# Nanobody substitutions against a CRM domain-containing protein

An aspartate in an acidic loop, with another aspartate and a glutamate close by, marks this site on a CRM domain-containing protein from the FCB group.

Target sequence: MPDRLTASQRAHLRSLAHDQDPLIHVGKEGLTEAVEQAIAEAFNTRELVTIRVLDNAPRDVRDLAEAVAGALDDVRVVETRGGTALLYRPHPDDPEITLPEAATN

Starting nanobody: EVQLVESGGRLVRTGGSLRLSCAASGRTDSLRLAGWFRQAPGKEREVVAAIRLSIGRTSHADFVKGRFTISRDNAKNTVYLQMNSLKPEDTAVYYCAARTPLQYSIDDYYWGQGTQVTVSS

Structure prediction before any mutation:
């Protein structure tokens, strides 16, 4: 089973997060332990988290989002748009989001 | 349609203990997650602990880990926060909150009125 989200899965997740404001802002100090912990804690109560990467951050939004996904268990980058990144982590025991499977013709 | 009422906040000394209660009424069968938030003067409201109502799984913010415990009564509609080893920085208004599935904005949660906890030295 692939570890990557399909295009249809990303579209579904993006639709669910349409109106979500960024929960965590990442600034000039970049991805600190405090920021990693804040993101991990946000996933305790939700499966989609939007972060904002400020202009003074030392890395671009894509690099920083991938670093977060690498630092945290089972986190996927759904998309980056401008200075924001949408992250997804299914709850291990009580998932709320059902992802579409690969389409069949 | 859902109402939440907190109780139990009061003045306690450093090192003391306190239990907060949150009674829910109305259409509580739709709720997926309940939890406790707190807000100190001049700070943003922050999550303290949460419980997933379908499976009973709990989570706690790192700053309260080992000191606070969220629980619920299975006969139900009441969620508790047991607060031990209280510190002055725990001084805040504590809010009970709950949500239905797939709610990702805290503005859309059901909120209680809040209960003041004050920890003196």
């Amino acid at each position: 089973m692939p570890d990557r989200l399909t295009a249809s899965q990303r579209a579904h997740l993006r639709s669910l997060a349409h109106d979500q404001d960024p929960l965590i802002h990442v600034g000039k100090e970049g991805l600190t332990e405090a920021v990693e912990q804040a993101i991990a804690e946000a996933f305790n109560t939700r499966e989609l988290v939007t972060i904002r990467v400020l202009d003074n951050a030392p890395r671009d939004v894509r690099d920083l989002a991938e670093a977060v996904a690498g630092a945290l268990d089972d986190v996927r980058v759904v998309e980056t748009r401008g200075g924001t990144a949408l992250l997804y982590r299914p709850h291990p025991d009580d998932p709320e989001i059902t992802l579409p499977e690969a389409a069949t013709n | 349609e859902v109402q939440l009422v907190e109780s139990g906040g009061r003045l306690v000394r450093t090192g003391g203990s306190l239990r907060l209660s949150c009674a829910a009424s109305g259409r509580t069968d739709s709720l997926r997650l309940a939890g406790w938030f707190r807000q100190a003067p001049g700070k943003e409201r922050e999550v303290v602990a949460a419980i997933r109502l379908s499976i009973g799984r709990t989570s706690h913010a790192d700053f309260v880990k080992g000191r606070f415990t969220i629980s619920r009564d299975n006969a139900k509609n009441t969620v508790y926060l047991q607060m031990n080893s209280l510190k002055p920085e725990d001084t805040a208004v504590y809010y009970c909150a709950a949500r239905t599935p797939l709610q990702y904005s805290i503005d859309d949660y059901y909120w209680g009125q809040g209960t003041q906890v004050t920890v003196s030295s």

That aspartate is D94, and its acidic neighbours are D93 and E96. The starting binder meets this loop with all three CDRs and also reaches the target helix carrying E41, N44 and T45. Residues are numbered sequentially along each chain, without an antibody numbering scheme. Every structure and binding outcome here is computed rather than measured. Each variant is compared with the working design, the best sequence up to that point.

1. The first variant changes S to L at position 59 in CDR2, where the serine rests against target N44. The substitution is predicted to impair binding and is dropped. No reliable pose emerges, so a lack of room for leucine is only a possibility.

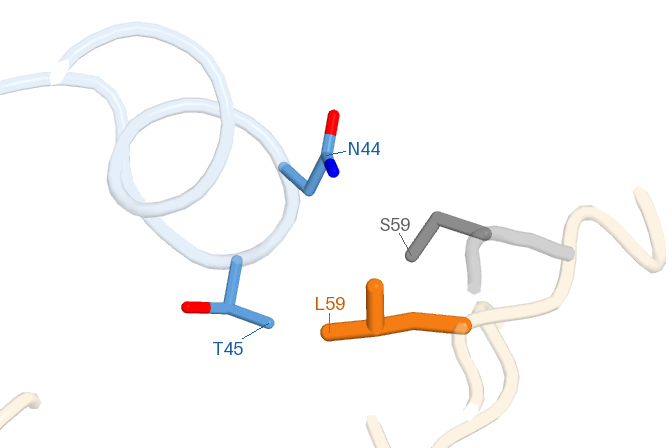
S to L at position 59, with the old side chain in gray, the new one in orange, and target N44 and T45 in blue. In every panel, a dashed line is a polar contact in that particular model; the discussion ignores those that don't recur across predictions.

2. I to L at position 106 alters a CDR3 residue that only grazes target R46. This variant comes out ahead in the prediction and becomes the working design. Leucine grazes R46 too, while binder D62 loses its packing against target Q37 and binder Y104 its backbone hydrogen bond to R46. These contacts do not explain the gain.

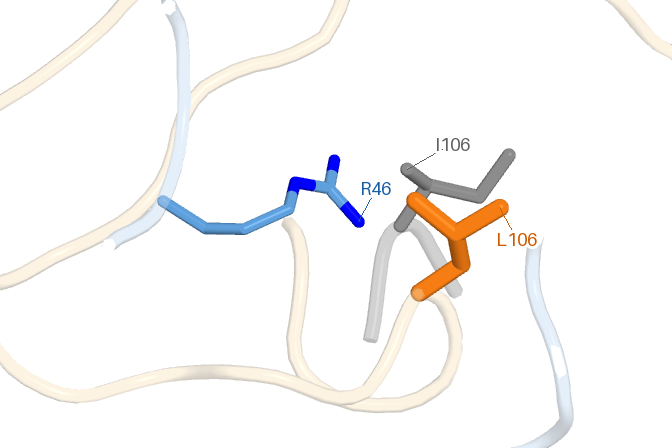
I to L at position 106, beside target R46.

3. R to H at position 52 replaces a CDR2 arginine that forms salt bridges with target D94 and E96, hydrogen-bonds to H91 and the N44 backbone, and lies against H91 and D94. The change is expected to reduce affinity sharply. The complex cannot be modelled with confidence, but a shorter, mostly neutral histidine probably cannot sustain that network.

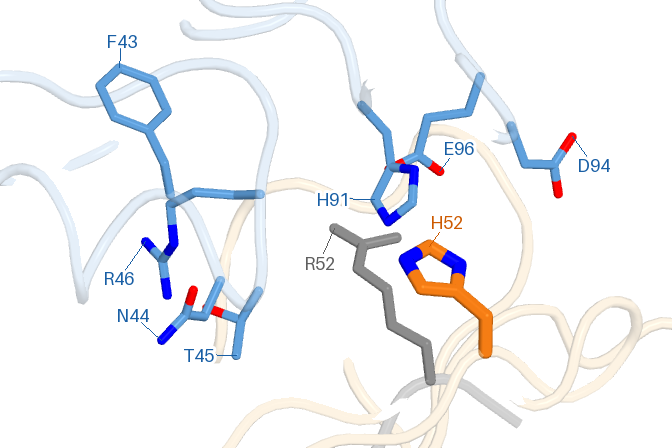
R to H at position 52, with target N44, H91, D94 and E96.

4. In CDR3, L to Y at position 102 exchanges a leucine that sits against target E96 and I97 and hydrogen-bonds to E96 through its own backbone. The variant comes out far behind in the prediction. It has no dependable pose, perhaps because the ring is too bulky for the space leucine fills.

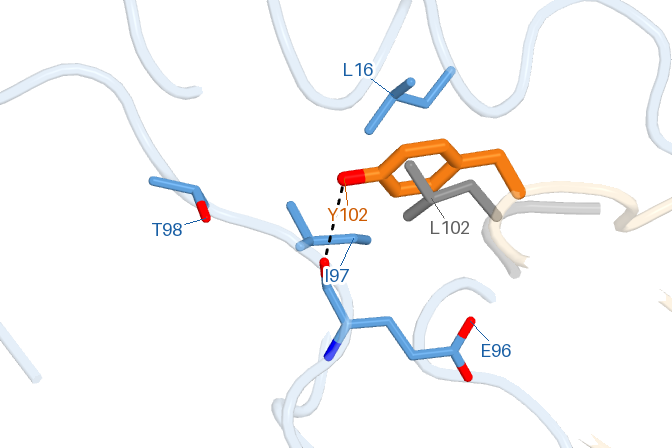
L to Y at position 102, with target L16, E96, I97 and T98.

5. S to R at position 54 replaces a CDR2 serine that hydrogen-bonds to target D94. This is predicted to improve binding and is carried forward. The arginine forms a salt bridge with D94, and binder R52 gains a hydrogen bond to the D94 backbone. Added positive charge likely suits the acidic loop.

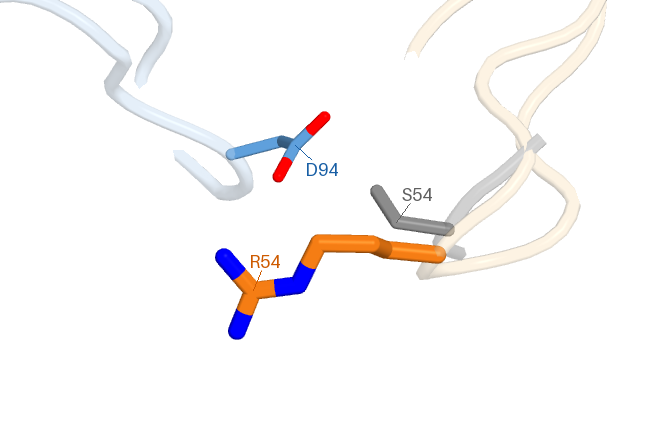
S to R at position 54, beside target D94.

6. R to K at position 99 changes a CDR3 arginine that pairs with target E96 and hydrogen-bonds to the T45 backbone. The prediction puts this variant far behind, with no trustworthy pose. Lysine keeps the charge, which suggests that arginine's reach and broad guanidinium group are needed to link helix and loop.

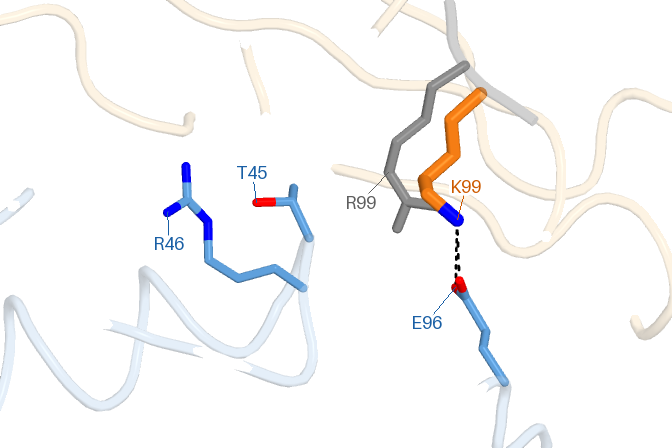
R to K at position 99, with target T45, R46 and E96.

7. R to N at position 52 removes the arginine that engages target N44, H91, D94 and E96, now including the D94 backbone. A large reduction in affinity is expected. Asparagine makes only a hydrogen bond to D94. New contacts from binder D62 to target Q37 and from binder Y104 to target Q20 apparently cannot offset the lost salt bridges.

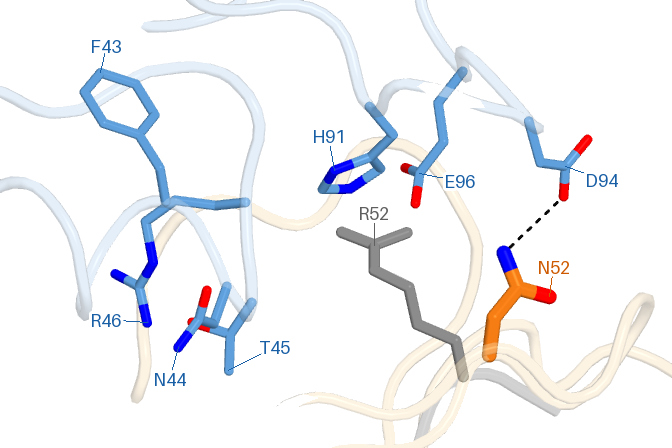
R to N at position 52, with target N44, H91, D94 and E96.

8. Y to D at position 109 affects a CDR3 tyrosine in light contact with target T45 and R46. It is predicted to impair binding severely, and no convincing pose is found. Such marginal contact hardly accounts for the loss; the ring may instead support the shape of CDR3.

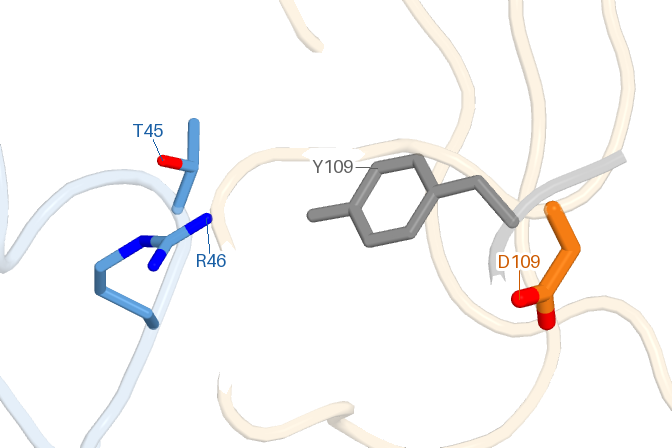
Y to D at position 109, near target T45 and R46.

9. S to W at position 59 puts an indole in place of the serine next to target N44. The variant comes out far behind in the prediction. Tryptophan still lies against N44, so the contacts offer no clear cause, though its bulk may be awkward beside the helix.

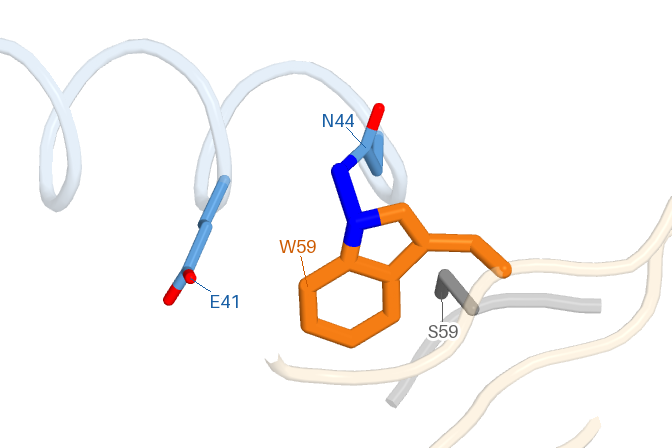
S to W at position 59, with target E41 and N44.

10. I to H at position 55 swaps out a CDR2 isoleucine nestled against target D93 and D94. The substitution is expected to reduce affinity greatly. The binder's placement becomes uncertain, and one reading is that a flat, polar ring fits this part of the loop less well than a branched aliphatic chain.

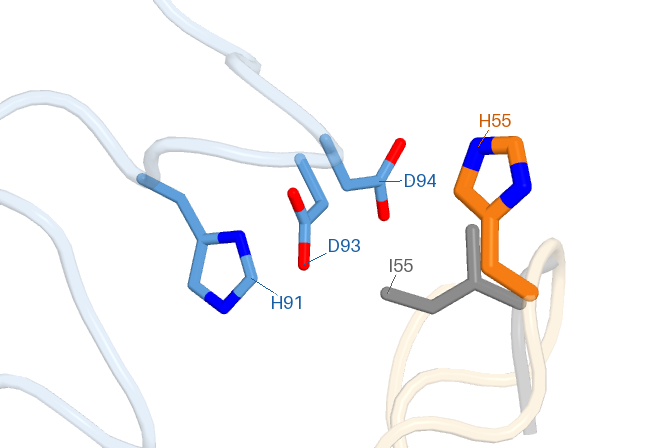
I to H at position 55, with target H91, D93 and D94.

11. In CDR1, R to K at position 32 changes an arginine that forms a salt bridge with target D94, hydrogen-bonds to the P95 backbone and leans on E96. This is predicted to impair binding. Lysine keeps the D94 and E96 contacts but loses the bond to P95, the likely cost of giving up the guanidinium group.

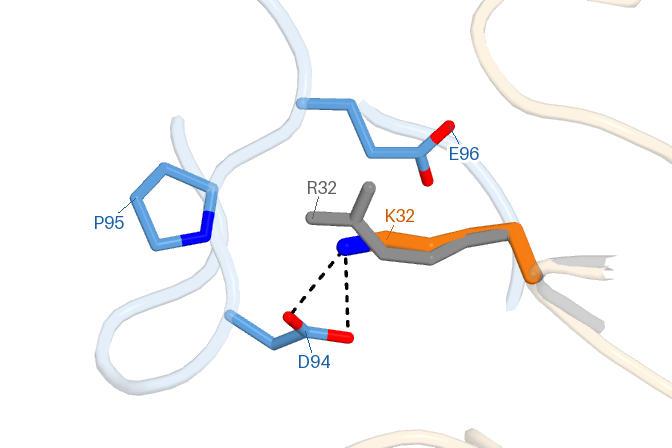
R to K at position 32, with target D94, P95 and E96.

12. S to R at position 59 trades the serine against target N44 for a long, positive side chain. In the prediction it falls far behind and yields no reliable complex. Together with leucine and tryptophan, this points to a preference for a small residue here.

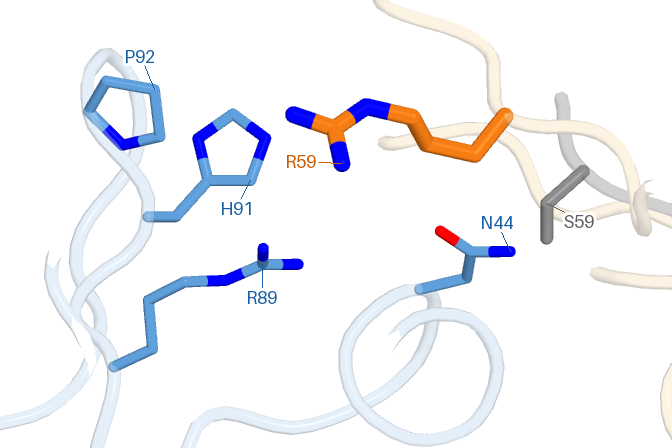
S to R at position 59, with target N44, R89, H91 and P92.

13. R to H at position 52 recurs, now with binder R54 present, again replacing the arginine that contacts target N44, H91, D94 and E96. It is once more predicted to impair binding severely, and the pose remains unresolved. The extra arginine nearby does not seem able to stand in for R52.

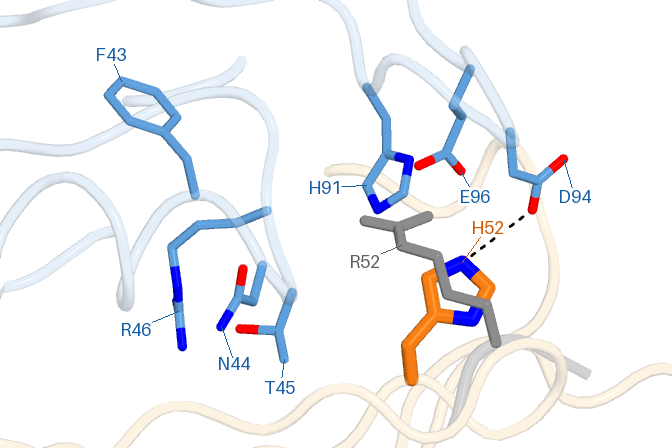
R to H at position 52, among target N44, H91, D94 and E96.

14. T to E at position 100 changes a CDR3 threonine that has no consistent contact with the target. The substitution is expected to enhance affinity and joins the working design. The glutamate just brushes target E96, and binder Y104 now also settles against E96. An acid beside an acid is no obvious advantage, so the benefit may be indirect, through the positioning of CDR3.

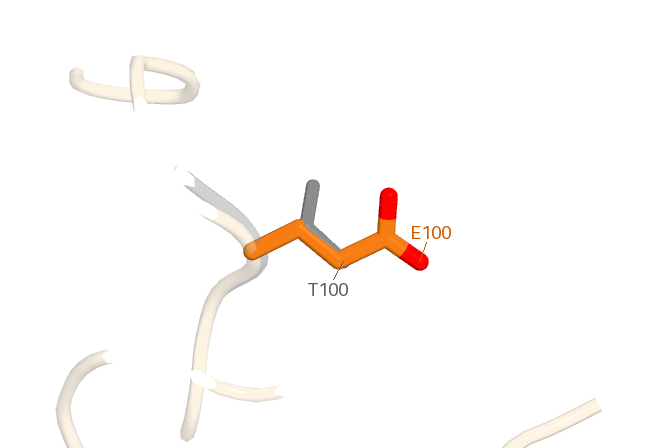
T to E at position 100, with no target residue close enough to be drawn.

15. Y to I at position 109 replaces the tyrosine, which now only skims target T45. The variant comes out far behind in the prediction. Isoleucine makes no lasting target contact, and the pose shifts. Binder L102 gains contact with target E47 and binder Q103 hydrogen-bonds to target T98, but binder Y104 loses the working design's packing against target R46 and hydrogen bonds to R46 and E47. This again suggests that Y109 helps hold CDR3 in place.

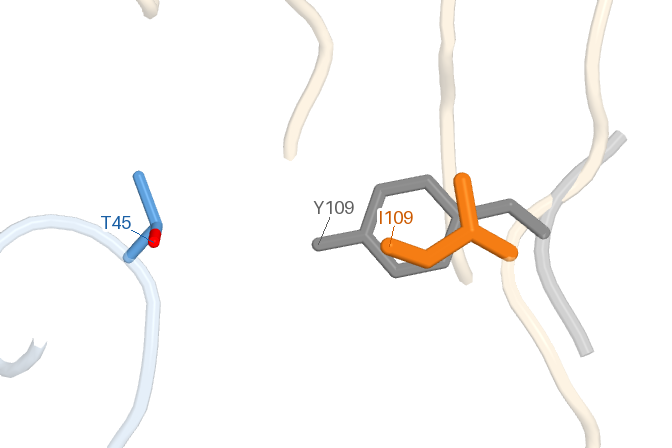
Y to I at position 109, near target T45.

16. R to Y at position 52 substitutes an aromatic ring for the arginine linking target N44, H91, D94 and E96. Affinity is expected to drop steeply. Tyrosine retains only packing against H91. Binder R32 gains a hydrogen bond to the target D94 backbone, but binder I55 loses its packing with target D93, and binder Y104 loses contacts with target R46 and I97. Bulk appears to be no substitute for arginine's charge and hydrogen bonds.

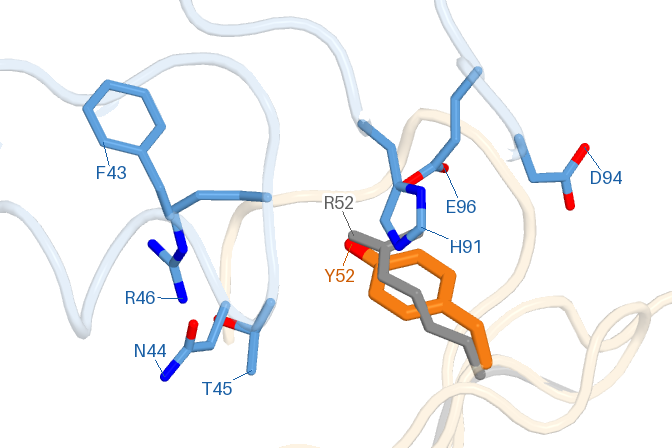
R to Y at position 52, with target N44, H91, D94 and E96.

17. L to G at position 102 removes the side chain lying against target E96 and I97. This is predicted to impair binding greatly. The backbone hydrogen bond to E96 survives, but the packing is gone, and binder Y104 trades contacts with target R46, E47 and E96 for L16 and Q20. Lost packing and a more flexible loop may both contribute.

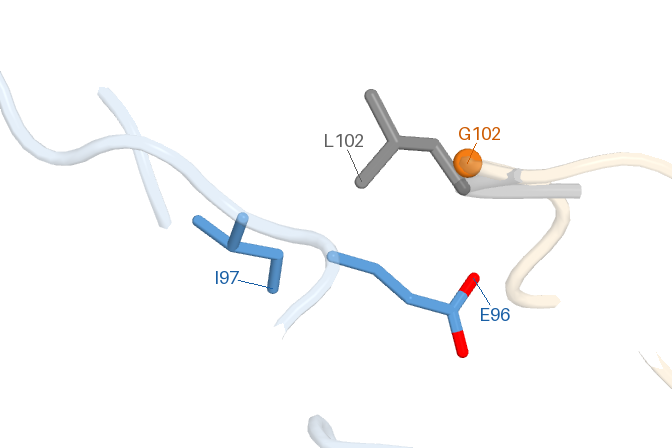
L to G at position 102, with target E96 and I97.

18. L to N at position 102 puts a polar residue of similar size where leucine meets target E96 and I97. The variant comes out behind in the prediction. Asparagine keeps the backbone bond and packing with E96 but loses I97, and binder Y104 again turns toward target L16 and Q20. The retained packing may explain why the penalty is milder than with glycine.

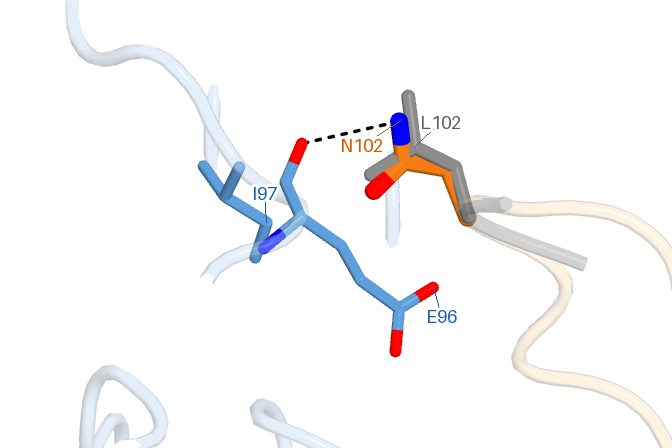
L to N at position 102, with target E96 and I97.

The best design overall carries I to L at position 106, S to R at position 54 and T to E at position 100. It comes out far ahead of the start in the prediction, and its interface is modelled with moderate confidence.

Final nanobody: EVQLVESGGRLVRTGGSLRLSCAASGRTDSLRLAGWFRQAPGKEREVVAAIRLRIGRTSHADFVKGRFTISRDNAKNTVYLQMNSLKPEDTAVYYCAAREPLQYSLDDYYWGQGTQVTVSS

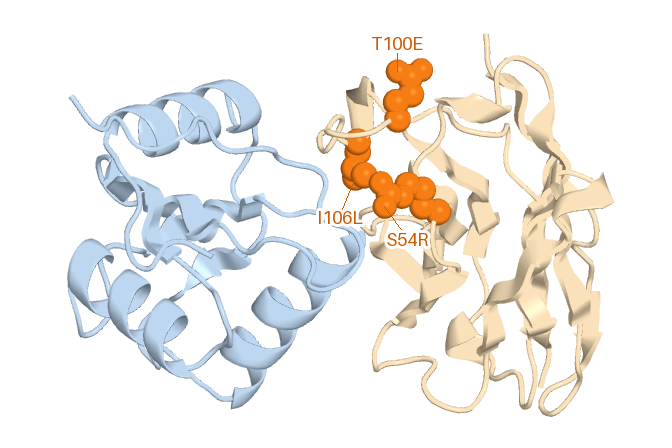
The final complex, with the target in pale blue, the binder in pale orange and the side chains that differ from the start as orange spheres.

The predictions favor a binder that surrounds the target's acidic loop with arginines. Binder R52 pairs with target D94 and E96, binder R32 and R54 with D94, and binder R99 with E96; binder R57, which is never varied, pairs with D93. Charge alone seems insufficient, since R32, R52 and R99 also hydrogen-bond to the target backbone, and lysine falls short at positions 32 and 99.

Around these charges, the predictions favor aliphatic packing from binder I55 and L102, a small serine at position 59, and a tyrosine at position 109. Leucine at 106 and glutamate at 100 are preferred despite little direct contact. Binder Y104, also never varied, lies across target R46, E47, L48, E96 and I97. The changes to avoid are replacing R52, enlarging position 59, putting histidine at 55, removing the ring at 109, and making position 102 aromatic, polar or glycine.